# Interface mutations in a nanobody designed against a TraR/DksA family regulator

An arginine projecting from a target helix distinguished the site, meeting both the first and third binding loops (CDR1 and CDR3) of the starting nanobody. The target was a TraR/DksA family transcriptional regulator from Rubrobacteraceae. All structures and binding outcomes were computed, and none was measured experimentally.

Target sequence: MSDGGIDRRFVERQRQRLLQLKEELERIQSGVEEDQRERREEGDFTQHDRGDQSQYLFSRSMDATLGEQVDRRLEEVNRALQKIEEGSYGVCDDTGERIPRGRLEAVPEAVRTLEAQQRYERERRPPA

Starting nanobody: QVQLVESGGGLVQPRGSLRLSCAASGFPVLLNPMSWYRQAPGKEREMVSTIGPIKGDTNYSDSVKGRFTISRDNAKNTVYLHMNSLKPEDTAVYYCNAESPYENPWGQGTQVTVSS

Numbering is sequential along each chain, not by an antibody scheme. The arginine, target Arg73, hydrogen-bonded to nanobody Asn32 and the Leu31 backbone, and lay against nanobody Pro101. Each mutant was made from and compared with the template, the best design up to that point.

## CDR1, CDR2 and the CDR3 rim

The first mutant combined Pro28→Phe in CDR1 with Glu103→Asp in CDR3. Pro28 had rested on target Gln69, while Glu103 had grazed target Leu114 and Gln118. Predicted binding was improved, and both mutations entered the template. Phe28 spread across target Met62, Thr65, Leu66 and Gln69, and Asp103 hydrogen-bonded to target Gln118. The ring plausibly buried more helix surface, but the two contributions could not be separated.

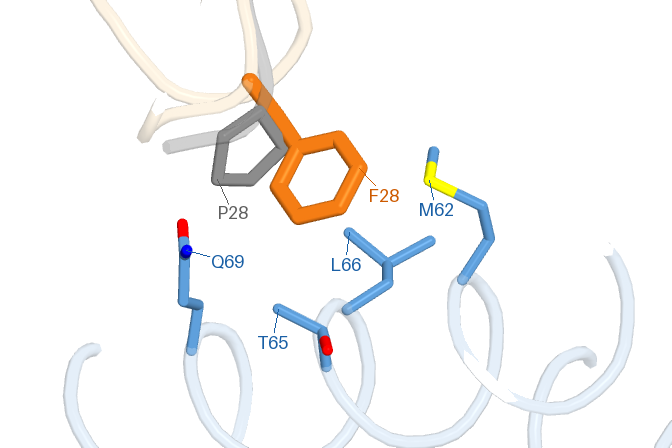
Pro28→Phe beside target Met62, Thr65, Leu66 and Gln69, with the old side chain gray, the new one orange and target residues blue. Dashes in these pictures mark polar contacts in a single prediction; some don't hold up in repeat predictions, and the text doesn't count them.

In CDR2, Ile54→Val was paired with Lys55→Ala. Ile54 had contacted target Glu24, Leu25 and Ile28, and Lys55 had leaned on the same glutamate. Predicted affinity decreased sharply. Val54 kept those partners and added target Leu21, but Ala55 scarcely reached the glutamate. The nanobody shifted, and its Pro101 lost contact with target Arg73, Val107 and Arg103, suggesting that shortening CDR2 side chains disturbed the seating of CDR3.

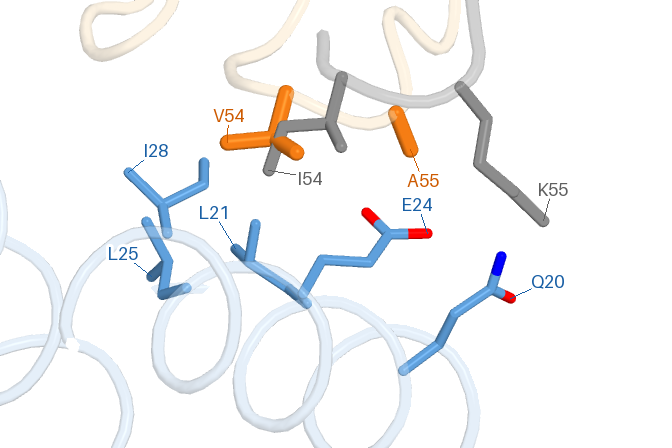
Ile54→Val and Lys55→Ala beside target Leu21, Glu24, Leu25 and Ile28.

Gly26→Ser and Glu99→Leu altered a CDR1 glycine that had brushed target Gln69 and a CDR3 glutamate lying against target Ala106. The pair was predicted to destabilize the complex greatly. No reliable binding geometry emerged, so the cause could have been lost backbone freedom, lost charge or both.

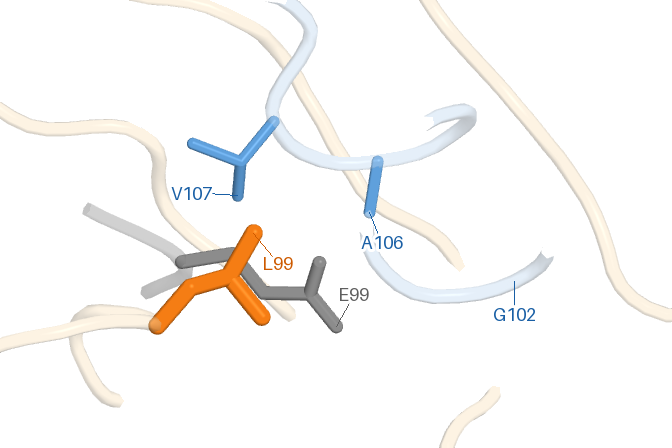
Glu99→Leu beside target Gly102, Ala106 and Val107.

The next mutant carried Leu31→Gln and Glu99→Trp. Leu31 had nestled among target Leu66, Gln69 and Val70, and Glu99 had met target Ala106. Predicted binding was much reduced, and the nanobody could not be placed with confidence. A polar amide may have suited that largely nonpolar patch poorly, although the bulky tryptophan could equally have been responsible.

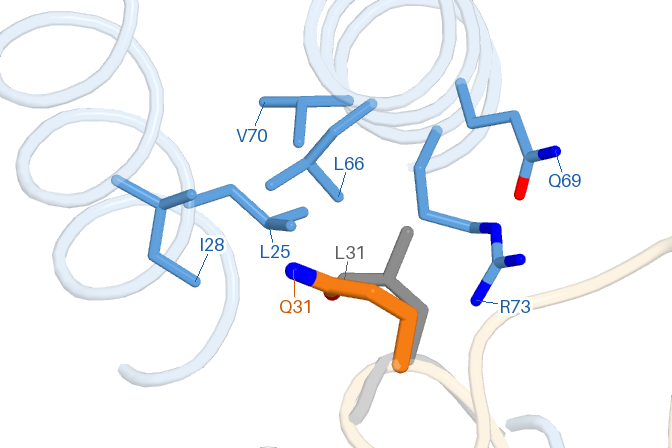
Leu31→Gln, laid onto the template's pose, with target Leu66, Gln69, Val70 and Arg73.

## The ends of CDR3

Asn104→Asp changed a residue that had lain against target Leu114. A large decrease in predicted affinity followed, with no dependable pose. Because the two side chains are similar in size, the likely cost was a negative charge beside a nonpolar residue, or loss of the amide's hydrogen-bond donor.

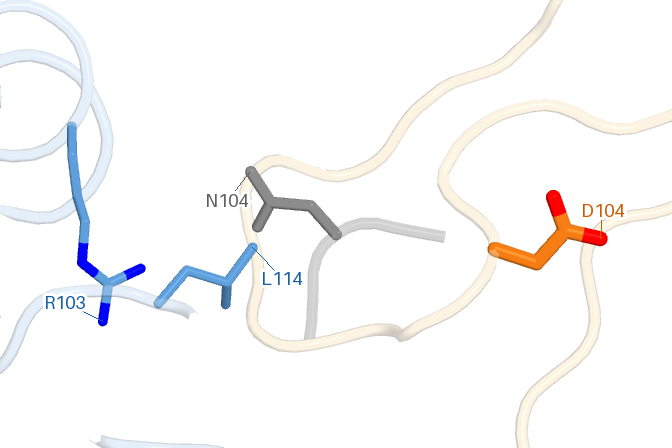
Asn104→Asp, laid onto the template's pose, with target Arg103 and Leu114.

Glu99→Leu and Asn104→Trp replaced the residues contacting target Ala106 and Leu114, respectively. Predicted binding was strongly reduced. Leu99 still met the alanine, but Trp104 found no lasting partner. Nanobody Asn32 lost its hydrogen bond to target Arg73, and nanobody Pro101 left target Arg73 and Glu109. The added hydrophobic surface apparently offered nothing to offset these losses.

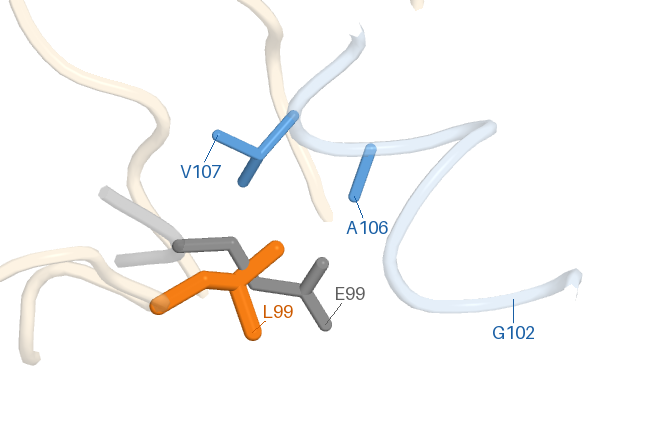
Glu99→Leu near target Gly102, Ala106 and Val107.

## The helical face around target Gln69

Phe28→Leu exchanged the ring covering target Met62, Thr65, Leu66 and Gln69 for a branched side chain. This mutation was predicted to destabilize the complex severely, and the pose became uncertain. Hydrophobicity alone seemed insufficient here, with the ring's broad, flat face probably mattering as well.

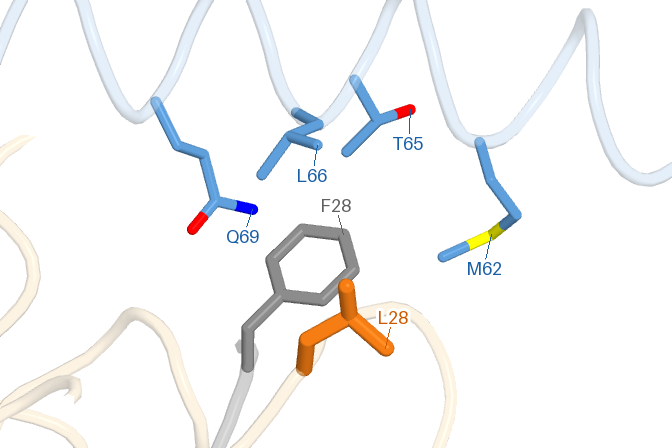
Phe28→Leu beside target Met62, Thr65, Leu66 and Gln69.

Lys55→Thr was combined with Ser100→Tyr. Lys55 had touched target Glu24, and the Ser100 backbone had hydrogen-bonded to target Arg103. Predicted binding was essentially unchanged, and the template was kept. In a shifted pose, Thr55 had no persistent partner, while Tyr100 reached target Gln69. Gains, including a bond from the nanobody's Phe28 backbone to that glutamine, may have balanced the lost contacts of its Asn32 and Pro101 with target Arg73.

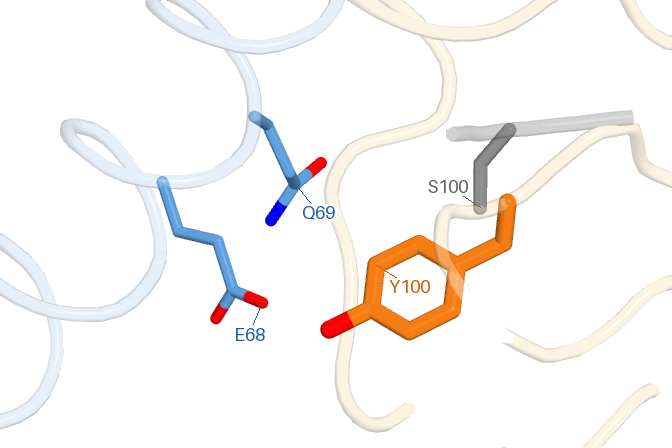
Ser100→Tyr with target Glu68 and Gln69, the template laid onto the new pose.

Leu31→Val and Pro33→Val were introduced together in CDR1. Leu31 had sat against target Leu66, Gln69 and Val70, whereas Pro33 had only skimmed target Ala106. Predicted affinity decreased markedly. Val31 kept the backbone bond to target Arg73 but now met target Leu25 and Leu66, and Val33 reached target Val107. The pose moved and nanobody Pro101 lost target Arg103 and Val107, so repacking CDR1 seemed to come at CDR3's expense.

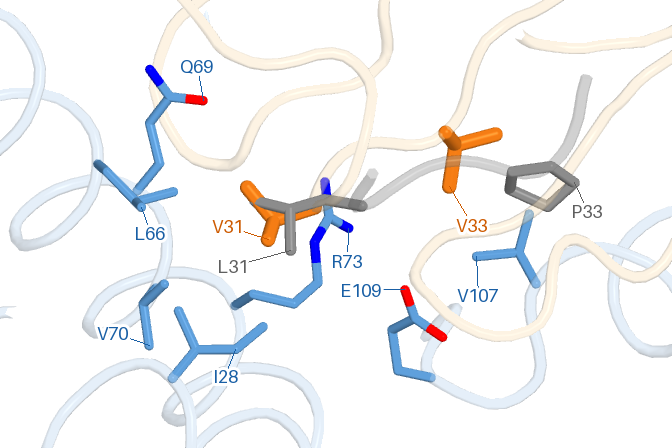
Leu31→Val and Pro33→Val with target Leu66, Gln69, Val70, Arg73 and Val107.

Phe27→His and Asn104→Ser changed a residue in glancing contact with target Gln69 and another resting on target Leu114. Predicted binding was greatly reduced. His27 reached target Leu66, while Ser104 made no consistent contact. The nanobody repositioned, pulling its Phe28 off target Met62, Thr65 and Leu66, which probably contributed to the loss.

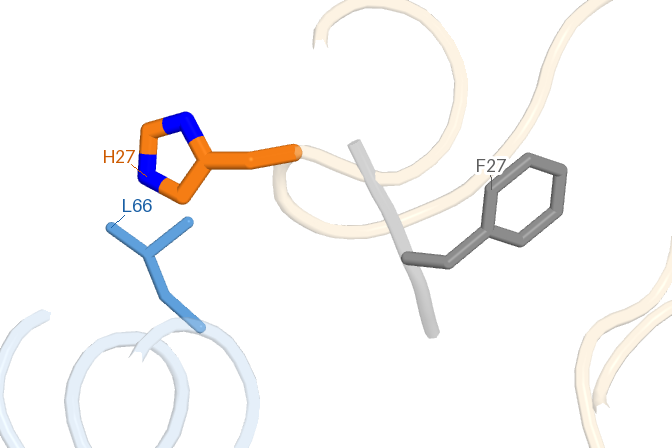
Phe27→His with target Leu66, the template laid onto the new pose.

Leu31→Tyr put a phenolic ring where leucine had met target Leu66, Gln69 and Val70. Predicted affinity decreased steeply, and no trustworthy pose was obtained. The long, rigid side chain may not have fitted while the backbone remained bonded to target Arg73.

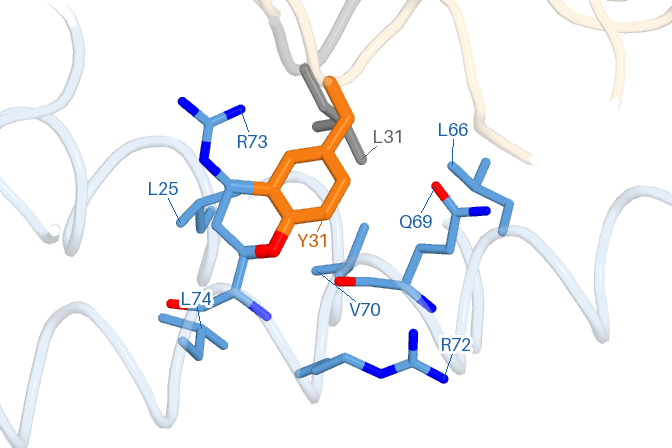
Leu31→Tyr among target Leu25, Leu66, Gln69, Val70 and Arg73.

Leu31→Trp presented an indole to the same target patch. The mutation was predicted to destabilize the complex substantially, and again left the geometry unresolved. Together with the glutamine, valine and tyrosine mutants, this suggested a site matched to leucine's shape and nonpolar character.

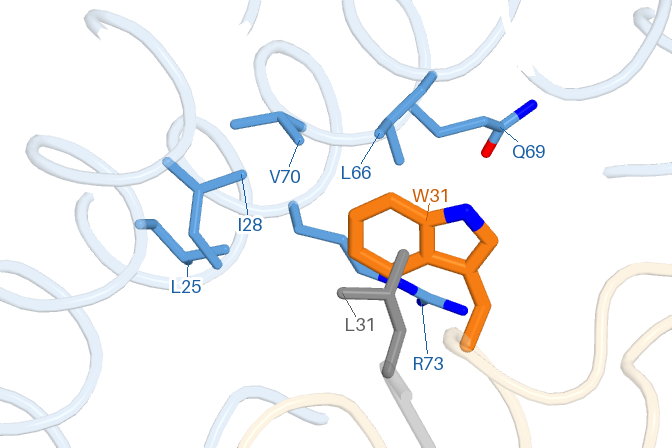
Leu31→Trp among target Leu25, Ile28, Leu66, Gln69, Val70 and Arg73.

## CDR3 and the edge of CDR1

Asp103→Ser replaced the carboxylate at a position that had hydrogen-bonded to target Gln118. Predicted affinity increased, and this mutant became the template. Ser103 only brushed target Leu114 and Gln118, while nanobody Phe28 lost target Met62 and nanobody Asn104 lost target Leu114. The contacts did not explain the gain, although a small, neutral residue might cost less to desolvate at this rim than either acid.

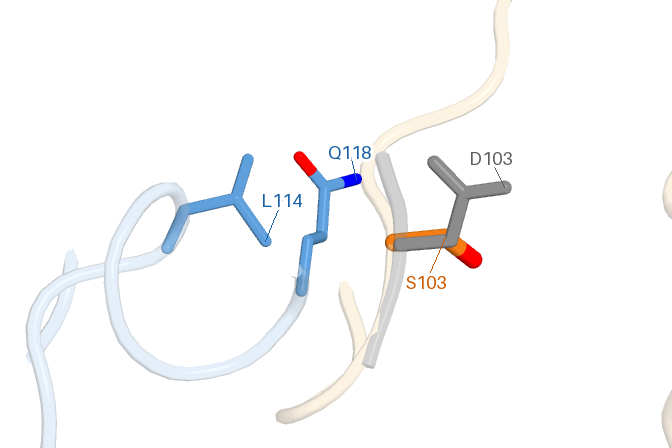
Asp103→Ser beside target Leu114 and Gln118.

Gly26→Pro was paired with Ser100→Lys. Gly26 had grazed target Gln69, and Ser100 had bonded through its backbone to target Arg103. Predicted binding was sharply reduced. Pro26 remained peripheral, whereas Lys100 touched target Val107 and formed salt bridges with target Glu76 and Glu109, close to the like charge of target Arg73. That arginine lost nanobody Asn32 and Pro101. Repulsion may have outweighed the salt bridges, though proline could also have strained CDR1.

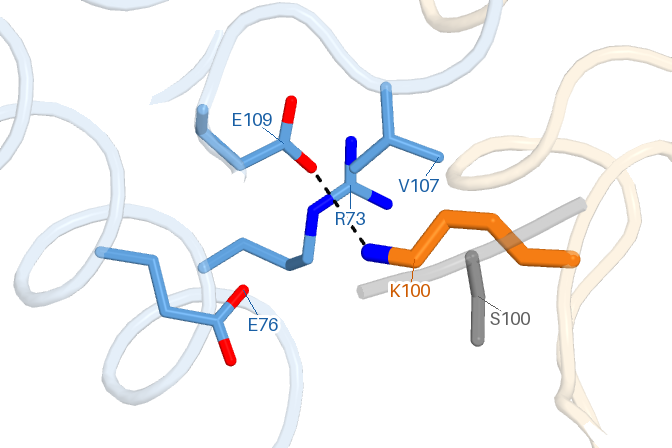
Ser100→Lys among target Arg73, Glu76, Val107 and Glu109.

Gly26→Thr changed only the glycine at the fringe of target Gln69. Predicted affinity decreased greatly, with no well-defined pose. The serine and proline mutants had fared similarly, albeit with second mutations, so the loop may have needed a backbone conformation that glycine adopts most easily.

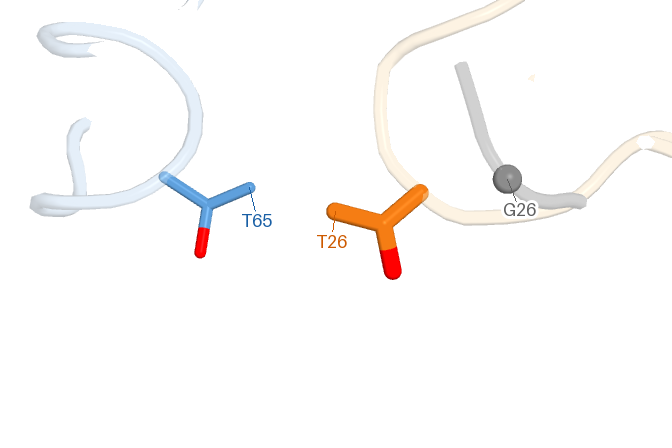
Gly26→Thr, laid onto the template's pose, near target Thr65.

## The CDR1 ring and the CDR3 tip

Phe28→Tyr added a hydroxyl to the ring lying on target Thr65, Leu66 and Gln69. Predicted binding was reduced. Tyr28 kept the same partners, and nanobody Pro101 gained target Glu76, so the contacts offered no explanation. Partial burial of the hydroxyl was one possible cost.

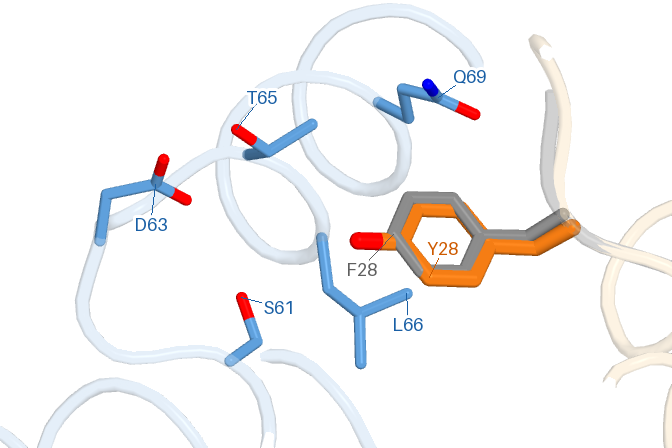
Phe28→Tyr beside target Thr65, Leu66 and Gln69.

Another mutant combined Phe28→Tyr, on that same patch, with Tyr102→Trp. Tyr102 had contacted target Arg72, Glu76 and Gln117, with a backbone hydrogen bond to target Gln118. The pair was predicted to destabilize the complex strongly. Tyr28 retained its neighbors, while Trp102 traded target Glu76 and Gln118 for target Arg73 and a hydrogen bond to target Glu121. The loss exceeded that from Phe28→Tyr alone, implying that tryptophan suited this polar surface less well than tyrosine.

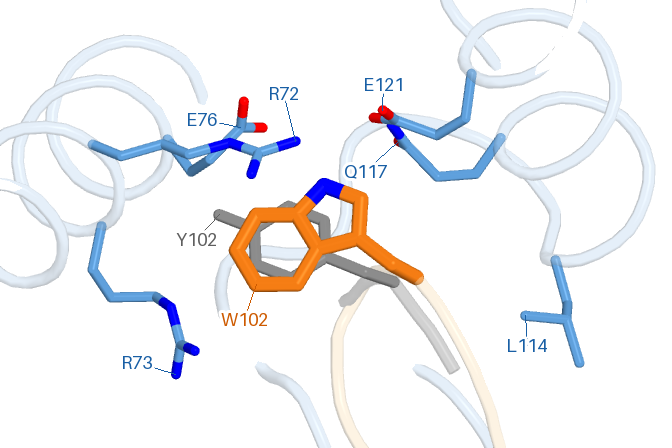
Tyr102→Trp among target Arg72, Arg73, Glu76, Gln117 and Glu121.

Ser100→Leu replaced the serine whose backbone had bonded to target Arg103. Predicted binding was much reduced. Leu100 held no stable contact, nanobody Pro101 left target Arg73 and Glu109, and nanobody Tyr102 left target Arg72. Despite gains elsewhere, the CDR3 tip appeared to have been unseated. Bulk alone was an unlikely explanation, since tyrosine had been tolerated in a shifted double mutant.

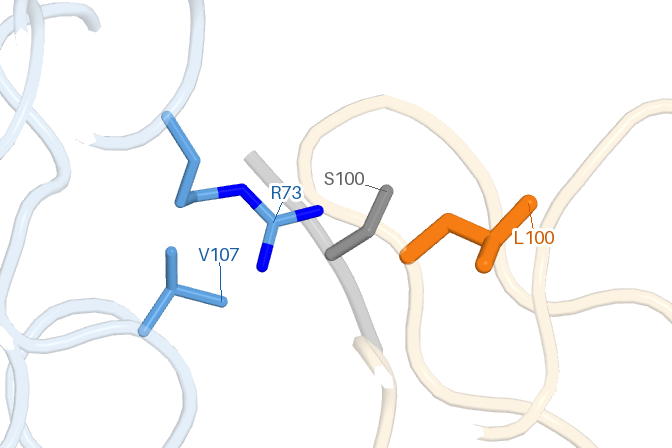
Ser100→Leu beside target Arg73 and Val107.

## The whole interface

The best design carried Pro28→Phe and Glu103→Ser, the latter reached through aspartate. Its predicted binding was greatly improved over the start, and its interface was modelled with confidence.

Final nanobody: QVQLVESGGGLVQPRGSLRLSCAASGFFVLLNPMSWYRQAPGKEREMVSTIGPIKGDTNYSDSVKGRFTISRDNAKNTVYLHMNSLKPEDTAVYYCNAESPYSNPWGQGTQVTVSS

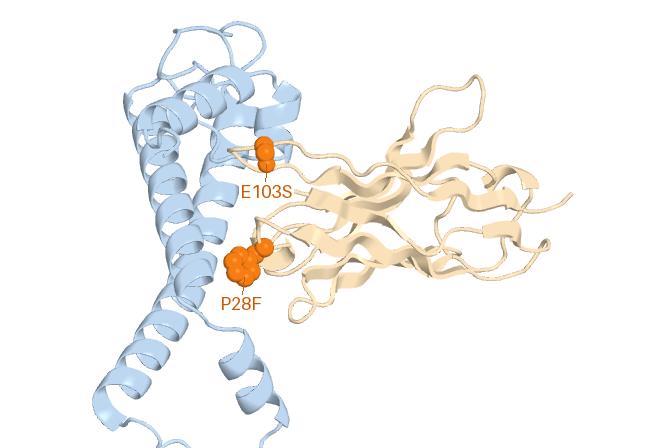
The final complex, with the target pale blue, the nanobody pale orange and side chains that differ from the start as orange spheres.

The predictions favored nonpolar side chains of particular shapes against the target helices: phenylalanine at nanobody position 28 and leucine at 31 around target Leu66 and Gln69, with isoleucine at 54 beside target Leu25 and Ile28. They also favored keeping nanobody Asn32 and Pro101 on target Arg73, the Ser100 and Pro101 backbone bonds to target Arg103, and nanobody Tyr102 among target Arg72, Glu76 and Gln117.

At the nanobody's rim, the preferred residues were glycine at 26, a small, neutral serine at 103 and asparagine at 104. Glu99 was also retained, although, like Ile54, it was never mutated alone. The predictions argued against aromatic bulk at 31, leucine or tyrosine at 28, leucine at 100, tryptophan at 102 and aspartate at 104. New contacts never improved predicted binding when nanobody Pro101 lost its hold on the target.